# Side-chain preferences of a minibinder against PstB 1

The binder covered a largely helical surface of the bacterial phosphate import ATP-binding protein PstB 1, together with adjoining strands and loops. Aliphatic and aromatic side chains lay along this surface among several arginines and glutamates. The 63-residue minibinder made most of its contacts through helix 1, supported by helices 2 and 3. All structures and binding outcomes described here were computed, and none came from an experiment.

Target sequence: MGLRLVVSNIYKHHNEKSLFEACSYSFDHSGIYVLMGPNGSGKSTFLRMCALLESPDRGEISYFEGNRALPKDINLMRRITLLFPEVGVFNTTVFKNVAYGLKIRGFKNNKIKEKVEEVLQFVGLIHKKEQNALTLSTGEKKRMGIARALVLEPEVLFLDEPTASVDWKNTEIIENIIIQLKKRLNSIIIIATHDKESTKRVGDFLLYIREGKIYKEHPDKQIP

Starting binder sequence: MTEKEKAILFVEEYGQLYVPNLVKAGDFEELEKEIEQVLNVVEPLGVTREEIEEIFEEARKFR

Co-folded model of the target and the binder:
């Protein structure tokens, strides 16, 4: 049974700019949602609020299993992950960068190896598992960041500009990874992007931010 | 394991997951917002803001 995410009448300001005003939307279906909007429209702030990394000024972000509202506690927060546009790396191997969360959760070494190698294979980095992560290209760091999030098996995954500043080859690789995440997670994946037409096509649902609210289609554009 | 000890492990996991990214991006205002959210969840379990800040500072040092 998957999570439902419900955004209820949220308001949010940043530096006296209104980002959201009475914004409501329900993510009731598993799948990939692509949230479009120009830079500065509030996409990243929306993802952070939904991921419970930042509070709205008013209104509520709620998670449900069926009709039961879930408390905002450690158990819920562990089921949700957000990948930021920039991927920080530790000065150690790719393997160790991906393994940290599993070690904290107390998995035994043989199980950690199994899980980490599986996600590294999934993102196309298994051959670099012993390489120092600082030496990865920008695109490879993005793919490692995805692996680091996935290894924790989140039920809701937020991806903030996952292909920004990435060359075309890595963009295609990352988009294919995103498409395959749907099968792997059986959950809600929400992607914020502003600039890549191909990234729009990975989504099951296309959403737009405009004037502090979310719309199911672009209000001003009808391209035949 | 006590509830506080479980909460400390959660803060460690959360820091390793998010702090390197925010530091890489230079998003220190966002880091403060994350500390506040974590504090709301773990403070009832006995974890202080100072303990969160120390754990997050350690997550920065391994870069």
């Amino acid at each position: 049974m998957g999570l439902r995410l419900v955004v209820s009448n949220i308001y949010k300001h940043h530096n006296e700019k209104s980002l959201f005003e009475a914004c409501s939307y329900s993510f009731d279906h598993s799948g990939i949602y692509v949230l479009m909007g120009p830079n500065g429209s509030g996409k990243s702030t929306f993802l952070r609020m939904c991921a419970l990394l930042e509070s709205p000024d008013r209104g509520e972000i709620s998670y449900f299993e069926g009709n039961r509202a879930l408390p905002k506690d450690i158990n819920l927060m562990r089921r949700i992950t957000l990948l930021f546009p920039e991927v920080g790396v530790f000065n150690t191997t790719v393997f160790k960068n991906v393994a940290y969360g599993l070690k904290i959760r107390g998995f035994k070494n043989n199980k950690i190896k199994e899980k980490v190698e599986e996600v590294l294979q999934f993102v196309g980095l298994i051959h670099k598992k012993e390489q120092n992560a600082l030496t990865l290209s920008t695109g490879e760091k993005k793919r490692m960041g995805i692996a680091r999030a996935l290894v924790l098996e989140p039920e809701v995954l937020f991806l903030d500009e996952p292909t920004a500043s990435v060359d075309w080859k890595n963009t295609e690789i990352i988009e294919n990874i995103i498409i395959q995440l749907k099968k792997r997670l059986n959950s809600i994946i929400i992607i914020a992007t502003h600039d890549k037409e191909s990234t729009k096509r990975v989504g099951d649902f296309l959403l737009y931010i405009r004037e502090g609210k979310i719309y199911k289609e672009h209000p001003d554009k009808q391209i035949p | 394991m006590t509830e506080k000890e479980k909460a400390i492990l959660f803060v460690e996991e959360y820091g390793q997951l998010y702090v390197p990214n925010l530091v890489k991006a230079g998003d220190f205002e966002e880091l403060e917002k994350e500390i506040e959210q974590v504090l709301n969840v773990v403070e009832p379990l006995g974890v202080t803001r100072e303990e969160i800040e120390e754990i997050f500072e350690e997550a920065r040092k391994f870069r």

Each trial altered the binder and was compared with the baseline, the best design up to that point.

1. Changing asparagine 21 to tyrosine in helix 1 was predicted to be very damaging. The asparagine had touched target Phe84 and Val87 and hydrogen-bonded to the Gly88 backbone. The variant could not be placed reliably, perhaps because a bulky ring could not reproduce that close polar contact.

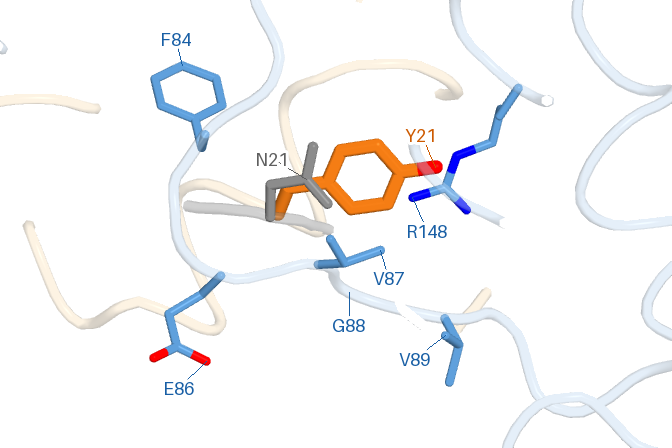
Asparagine 21 to tyrosine, overlaid on the earlier pose near target Phe84, Val87 and Gly88, with the old side chain gray, the new orange and target residues blue. Each close-up shows one of several predicted models, with close polar atoms joined by dashes; the description keeps to bonds found in a majority of the models.

2. Substituting phenylalanine 10 to tyrosine in helix 1 gave a large predicted loss. The phenylalanine had rested against target Ile74, Met77 and Arg78. No dependable complex emerged, suggesting that this mostly nonpolar patch accommodated an added hydroxyl poorly.

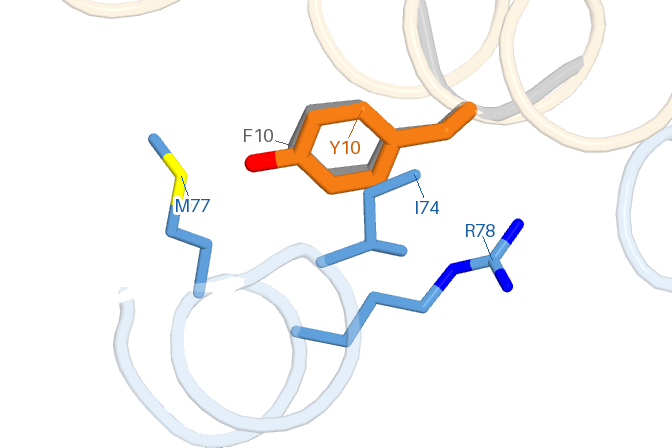
Phenylalanine 10 to tyrosine, overlaid on the earlier pose beside target Ile74, Met77 and Arg78.

3. Proline 20 to serine with phenylalanine 62 to methionine scored far below the baseline. Both original residues, in helices 1 and 3 respectively, had contacted target Phe90. The variant's placement was uncertain, and the two effects could not be separated.

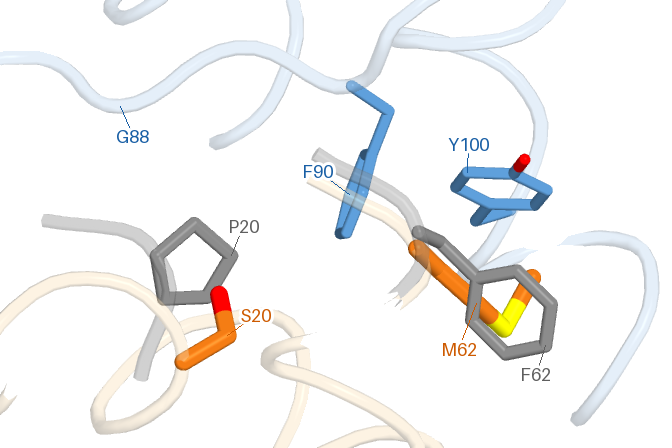
Proline 20 to serine and phenylalanine 62 to methionine, overlaid on the earlier pose near target Phe90 and Tyr100.

4. Changing lysine 33 to arginine in helix 2 made a much poorer predicted binder. The lysine had formed a salt bridge with target Glu54. Arginine kept the charge, so the contacts did not explain why no convincing complex remained.

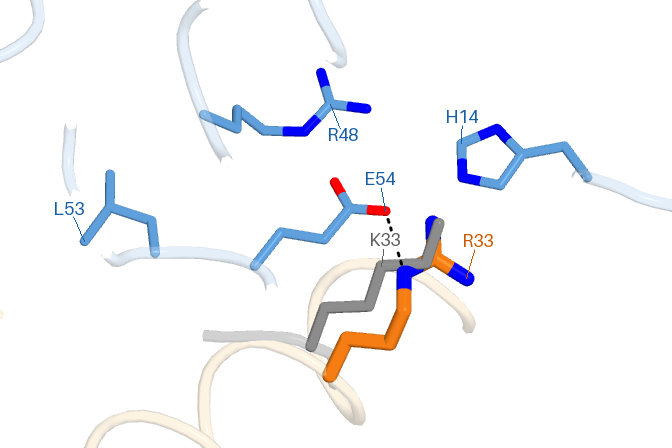
Lysine 33 to arginine near target Arg48 and Glu54.

5. Glutamate 30 to threonine with phenylalanine 62 to methionine was predicted to be helpful, and both were carried forward. In helix 2, Thr30 kept contact with target Arg48. The flexible Met62 preserved packing against target Phe90 and a backbone hydrogen bond with Asn91, and also reached Tyr100. Neither substitution could be credited alone, although the result cast suspicion on the serine in trial 3.

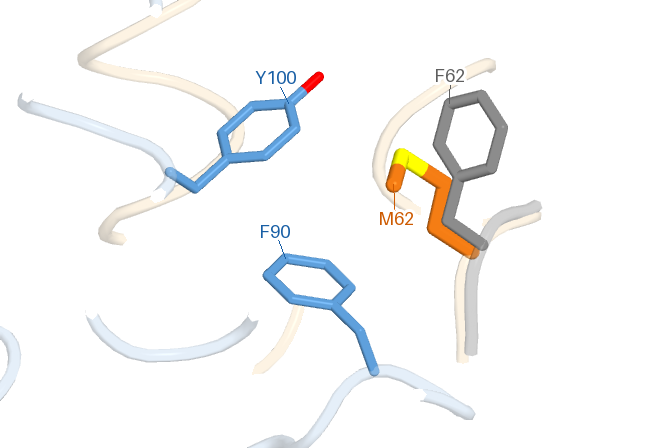
Phenylalanine 62 to methionine beside target Phe90 and Tyr100.

6. Substituting tyrosine 18 to tryptophan in helix 1 was predicted to be very harmful. The tyrosine had lain against target Leu53, Leu82 and Phe84, hydrogen-bonding to the Leu82 backbone. The variant had no reliable placement; the larger indole probably could not match that geometry.

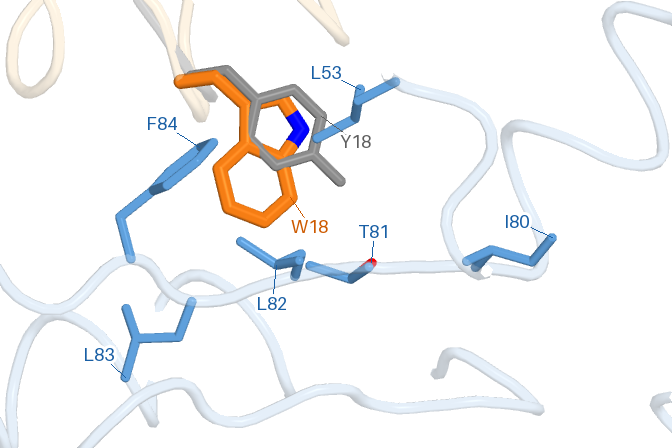
Tyrosine 18 to tryptophan, overlaid on the earlier pose among target Leu53, Leu82 and Phe84.

7. Phenylalanine 10 to tyrosine with glutamate 13 to aspartate brought a large predicted loss. In helix 1, Glu13 had formed salt bridges with target Arg78 and Arg105. The new contacts were uncertain, and because the tyrosine alone had been damaging earlier, the shorter acid could not be blamed.

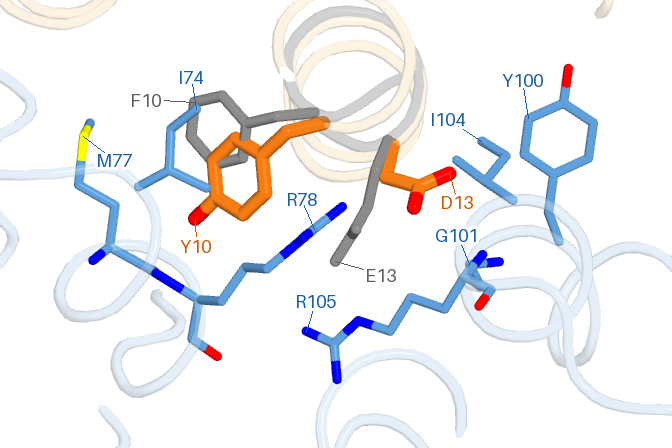
Phenylalanine 10 to tyrosine and glutamate 13 to aspartate, overlaid on the earlier pose near target Met77, Arg78 and Arg105.

8. Glutamate 13 to leucine with leucine 22 to methionine scored far below the baseline. The first removed the charge facing target Arg78 and Arg105, and the second altered the helix 1 side chain lying against target Phe84. Without a trustworthy complex, the cause remained unresolved.

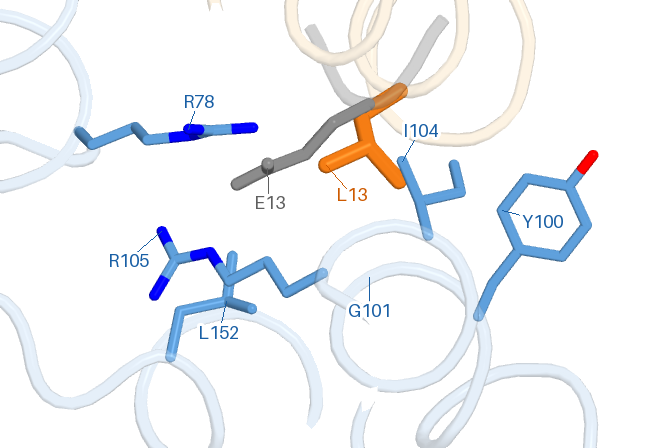
Glutamate 13 to leucine, overlaid on the earlier pose near target Arg78 and Arg105.

9. Changing arginine 63 to methionine at the binder's C-terminus gave a large predicted gain and was retained. Arginine had only grazed target Val89, Phe90 and Asn91, whereas methionine settled against Phe90, whose ring plausibly favored an uncharged neighbor. Elsewhere, binder Glu12, Gln16 and Thr30 gained contacts with target Ile104, Gly101 and Phe84, respectively.

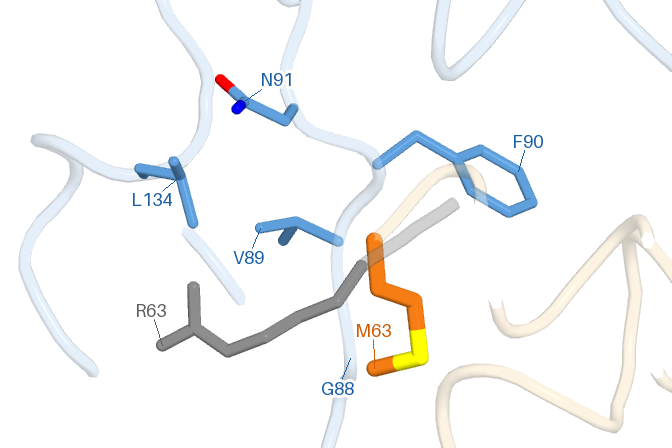
Arginine 63 to methionine beside target Val89, Phe90 and Asn91.

10. Substituting glutamate 34 to glutamine in helix 2 was predicted to be harmless, but was not kept. Although the glutamate had paired with target Arg48 in the starting design, it now merely brushed Leu53, as did glutamine. Its charge apparently contributed little.

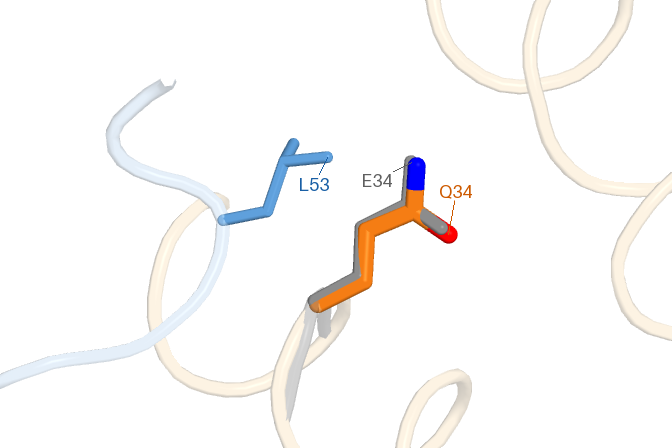
Glutamate 34 to glutamine near target Leu53.

11. Phenylalanine 10 to leucine with methionine 63 to tyrosine made a far poorer predicted binder. The smaller Leu10 still met target Ile74 and Met77 but lost Arg78, while Tyr63 touched target Gly88 instead of Phe90. Among other shifts, binder Asn21 lost a hydrogen bond to target Arg148. Either substitution could have been responsible.

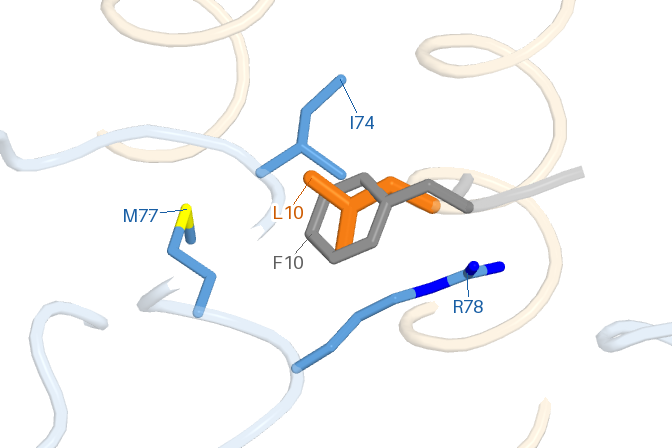
Phenylalanine 10 to leucine beside target Ile74, Met77 and Arg78.

12. The substitution of leucine 9 to glutamate in helix 1 scored level with the baseline and was set aside. Glutamate maintained contact with target Ile104 and added a salt bridge to Arg78, whose benefit may have been offset by the cost of desolvating the charges.

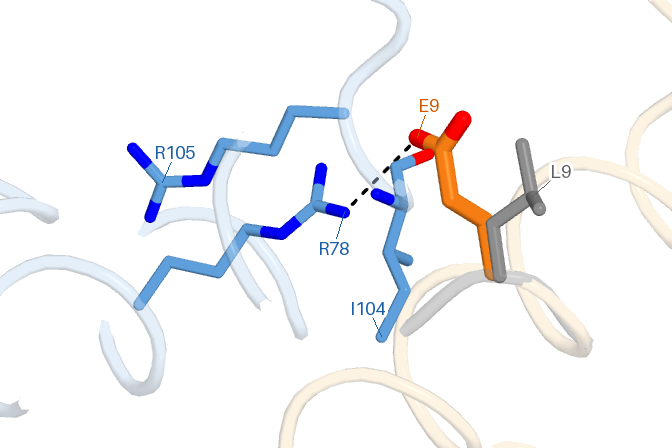
Leucine 9 to glutamate near target Arg78 and Ile104.

13. Proline 20 to aspartate with valine 41 to isoleucine was predicted to be highly damaging. The proline had contacted target Gly88 and Phe90, and the valine, in helix 2, target Asp73, Ile74 and Met77. No credible arrangement was found. A charge beside the aromatic ring or crowding by isoleucine might have been the cause.

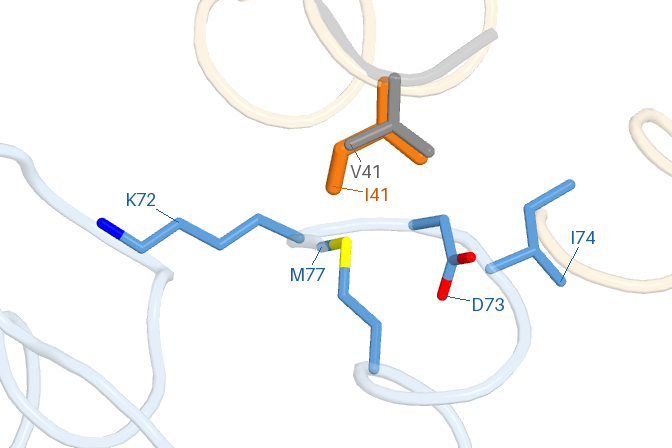
Valine 41 to isoleucine, overlaid on the earlier pose near target Asp73, Ile74 and Met77.

14. Changing phenylalanine 10 to isoleucine produced a large predicted loss and left the binder's position uncertain. A shorter, branched side chain probably could not span target Ile74, Met77 and Arg78 as the flat ring had.

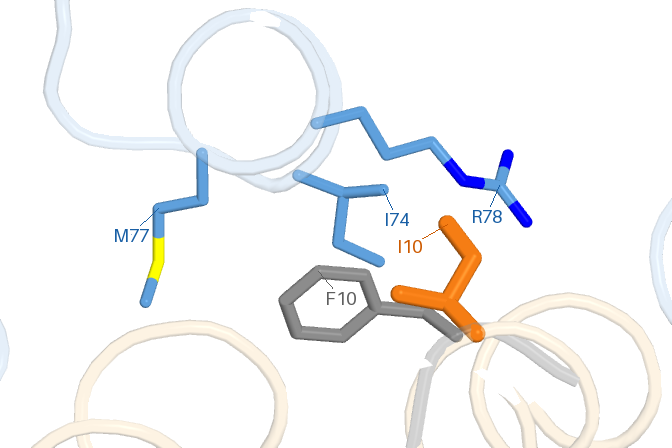
Phenylalanine 10 to isoleucine, overlaid on the earlier pose beside target Ile74, Met77 and Arg78.

15. Substituting lysine 24 to asparagine in helix 1 was predicted to be tolerated, and the baseline stood. Asparagine stayed against target Gly88, hydrogen-bonded to Glu86 and removed a positive charge near Lys141. These seemingly favorable changes brought no clear benefit.

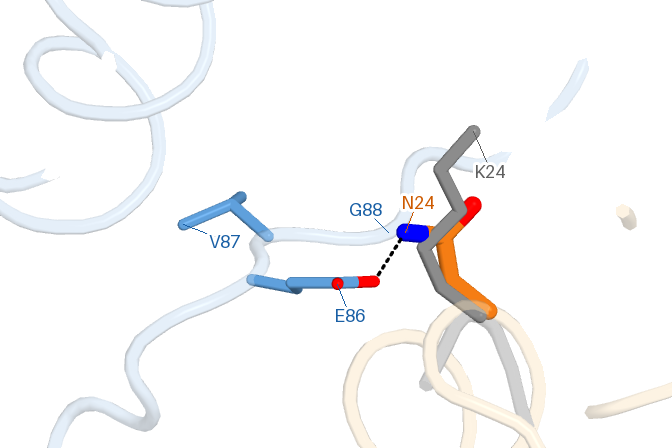
Lysine 24 to asparagine beside target Glu86 and Gly88.

16. Changing glutamate 34 to valine was predicted to be advantageous, and it entered the baseline. Valine packed against target Leu53, which glutamate had scarcely reached. Since glutamine had made no difference, nonpolar packing was a likelier explanation than charge removal.

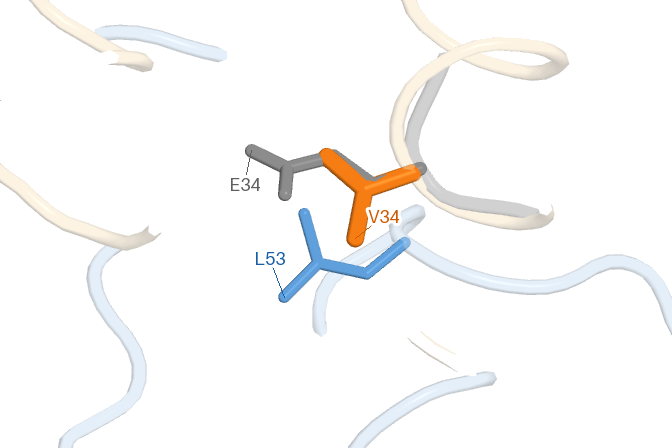
Glutamate 34 to valine near target Leu53.

17. The substitution of leucine 22 to isoleucine scored about the same as the baseline and was not adopted. Both isomers contacted target Phe84, which appeared to accept either branching pattern.

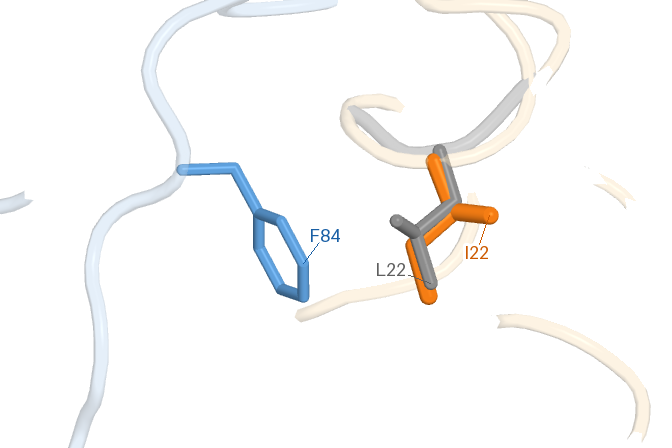
Leucine 22 to isoleucine beside target Phe84.

18. Changing glutamate 13 to tryptophan was predicted to be harmless, leaving the baseline unchanged. Salt bridges to target Arg78 and Arg105 gave way to packing against Arg78 and Gly101, while contact with Leu152 persisted. The broad ring may have compensated for the lost ion pairs.

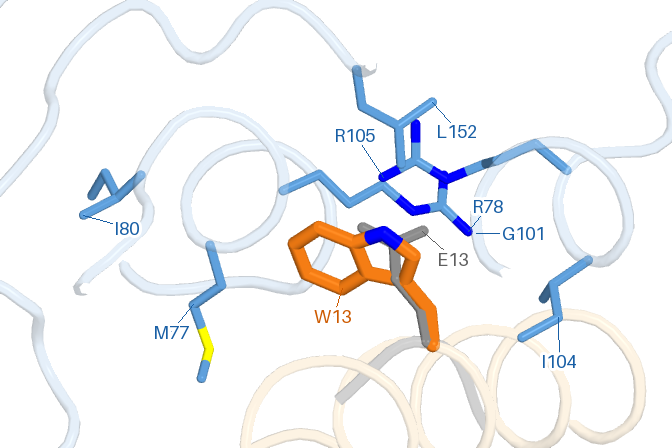
Glutamate 13 to tryptophan among target Arg78, Gly101, Arg105 and Leu152.

The best design was that of trial 16, a far better predicted binder than the start, with a confidently modelled interface. It combined glutamate 30 to threonine, glutamate 34 to valine, phenylalanine 62 to methionine and arginine 63 to methionine.

Final binder sequence: MTEKEKAILFVEEYGQLYVPNLVKAGDFETLEKVIEQVLNVVEPLGVTREEIEEIFEEARKMM

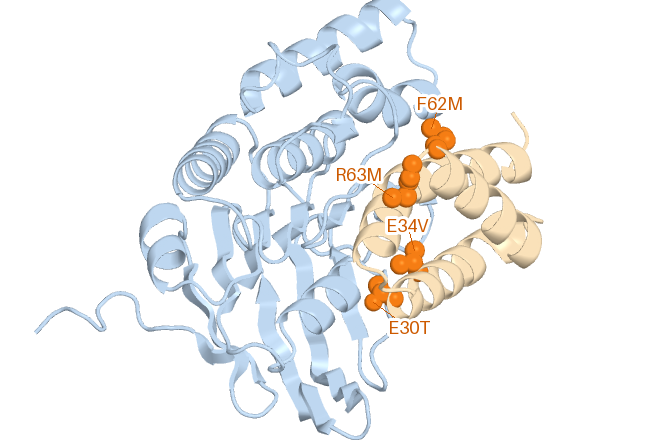
The final complex, with the target pale blue, the binder pale orange and side chains differing from the start as orange spheres.

The predictions favored an interface carried by helix 1, with phenylalanine at binder position 10 against target Ile74, Met77 and Arg78, and with tyrosine at 18 and asparagine at 21 hydrogen-bonding to the target backbone. They also favored nonpolar packing from valine at 34 onto target Leu53 and methionine at 63 onto target Phe90, along with threonine at 30 and methionine at 62 as a pair. Binder positions 9, 13, 22 and 24 each accepted an alternative, but extra polar contacts at 9 and 24 earned nothing. The predictions argued against tyrosine or isoleucine at 10, tryptophan at 18, tyrosine at 21, arginine at 33 and, on the weaker evidence of paired substitutions, replacing the proline at 20.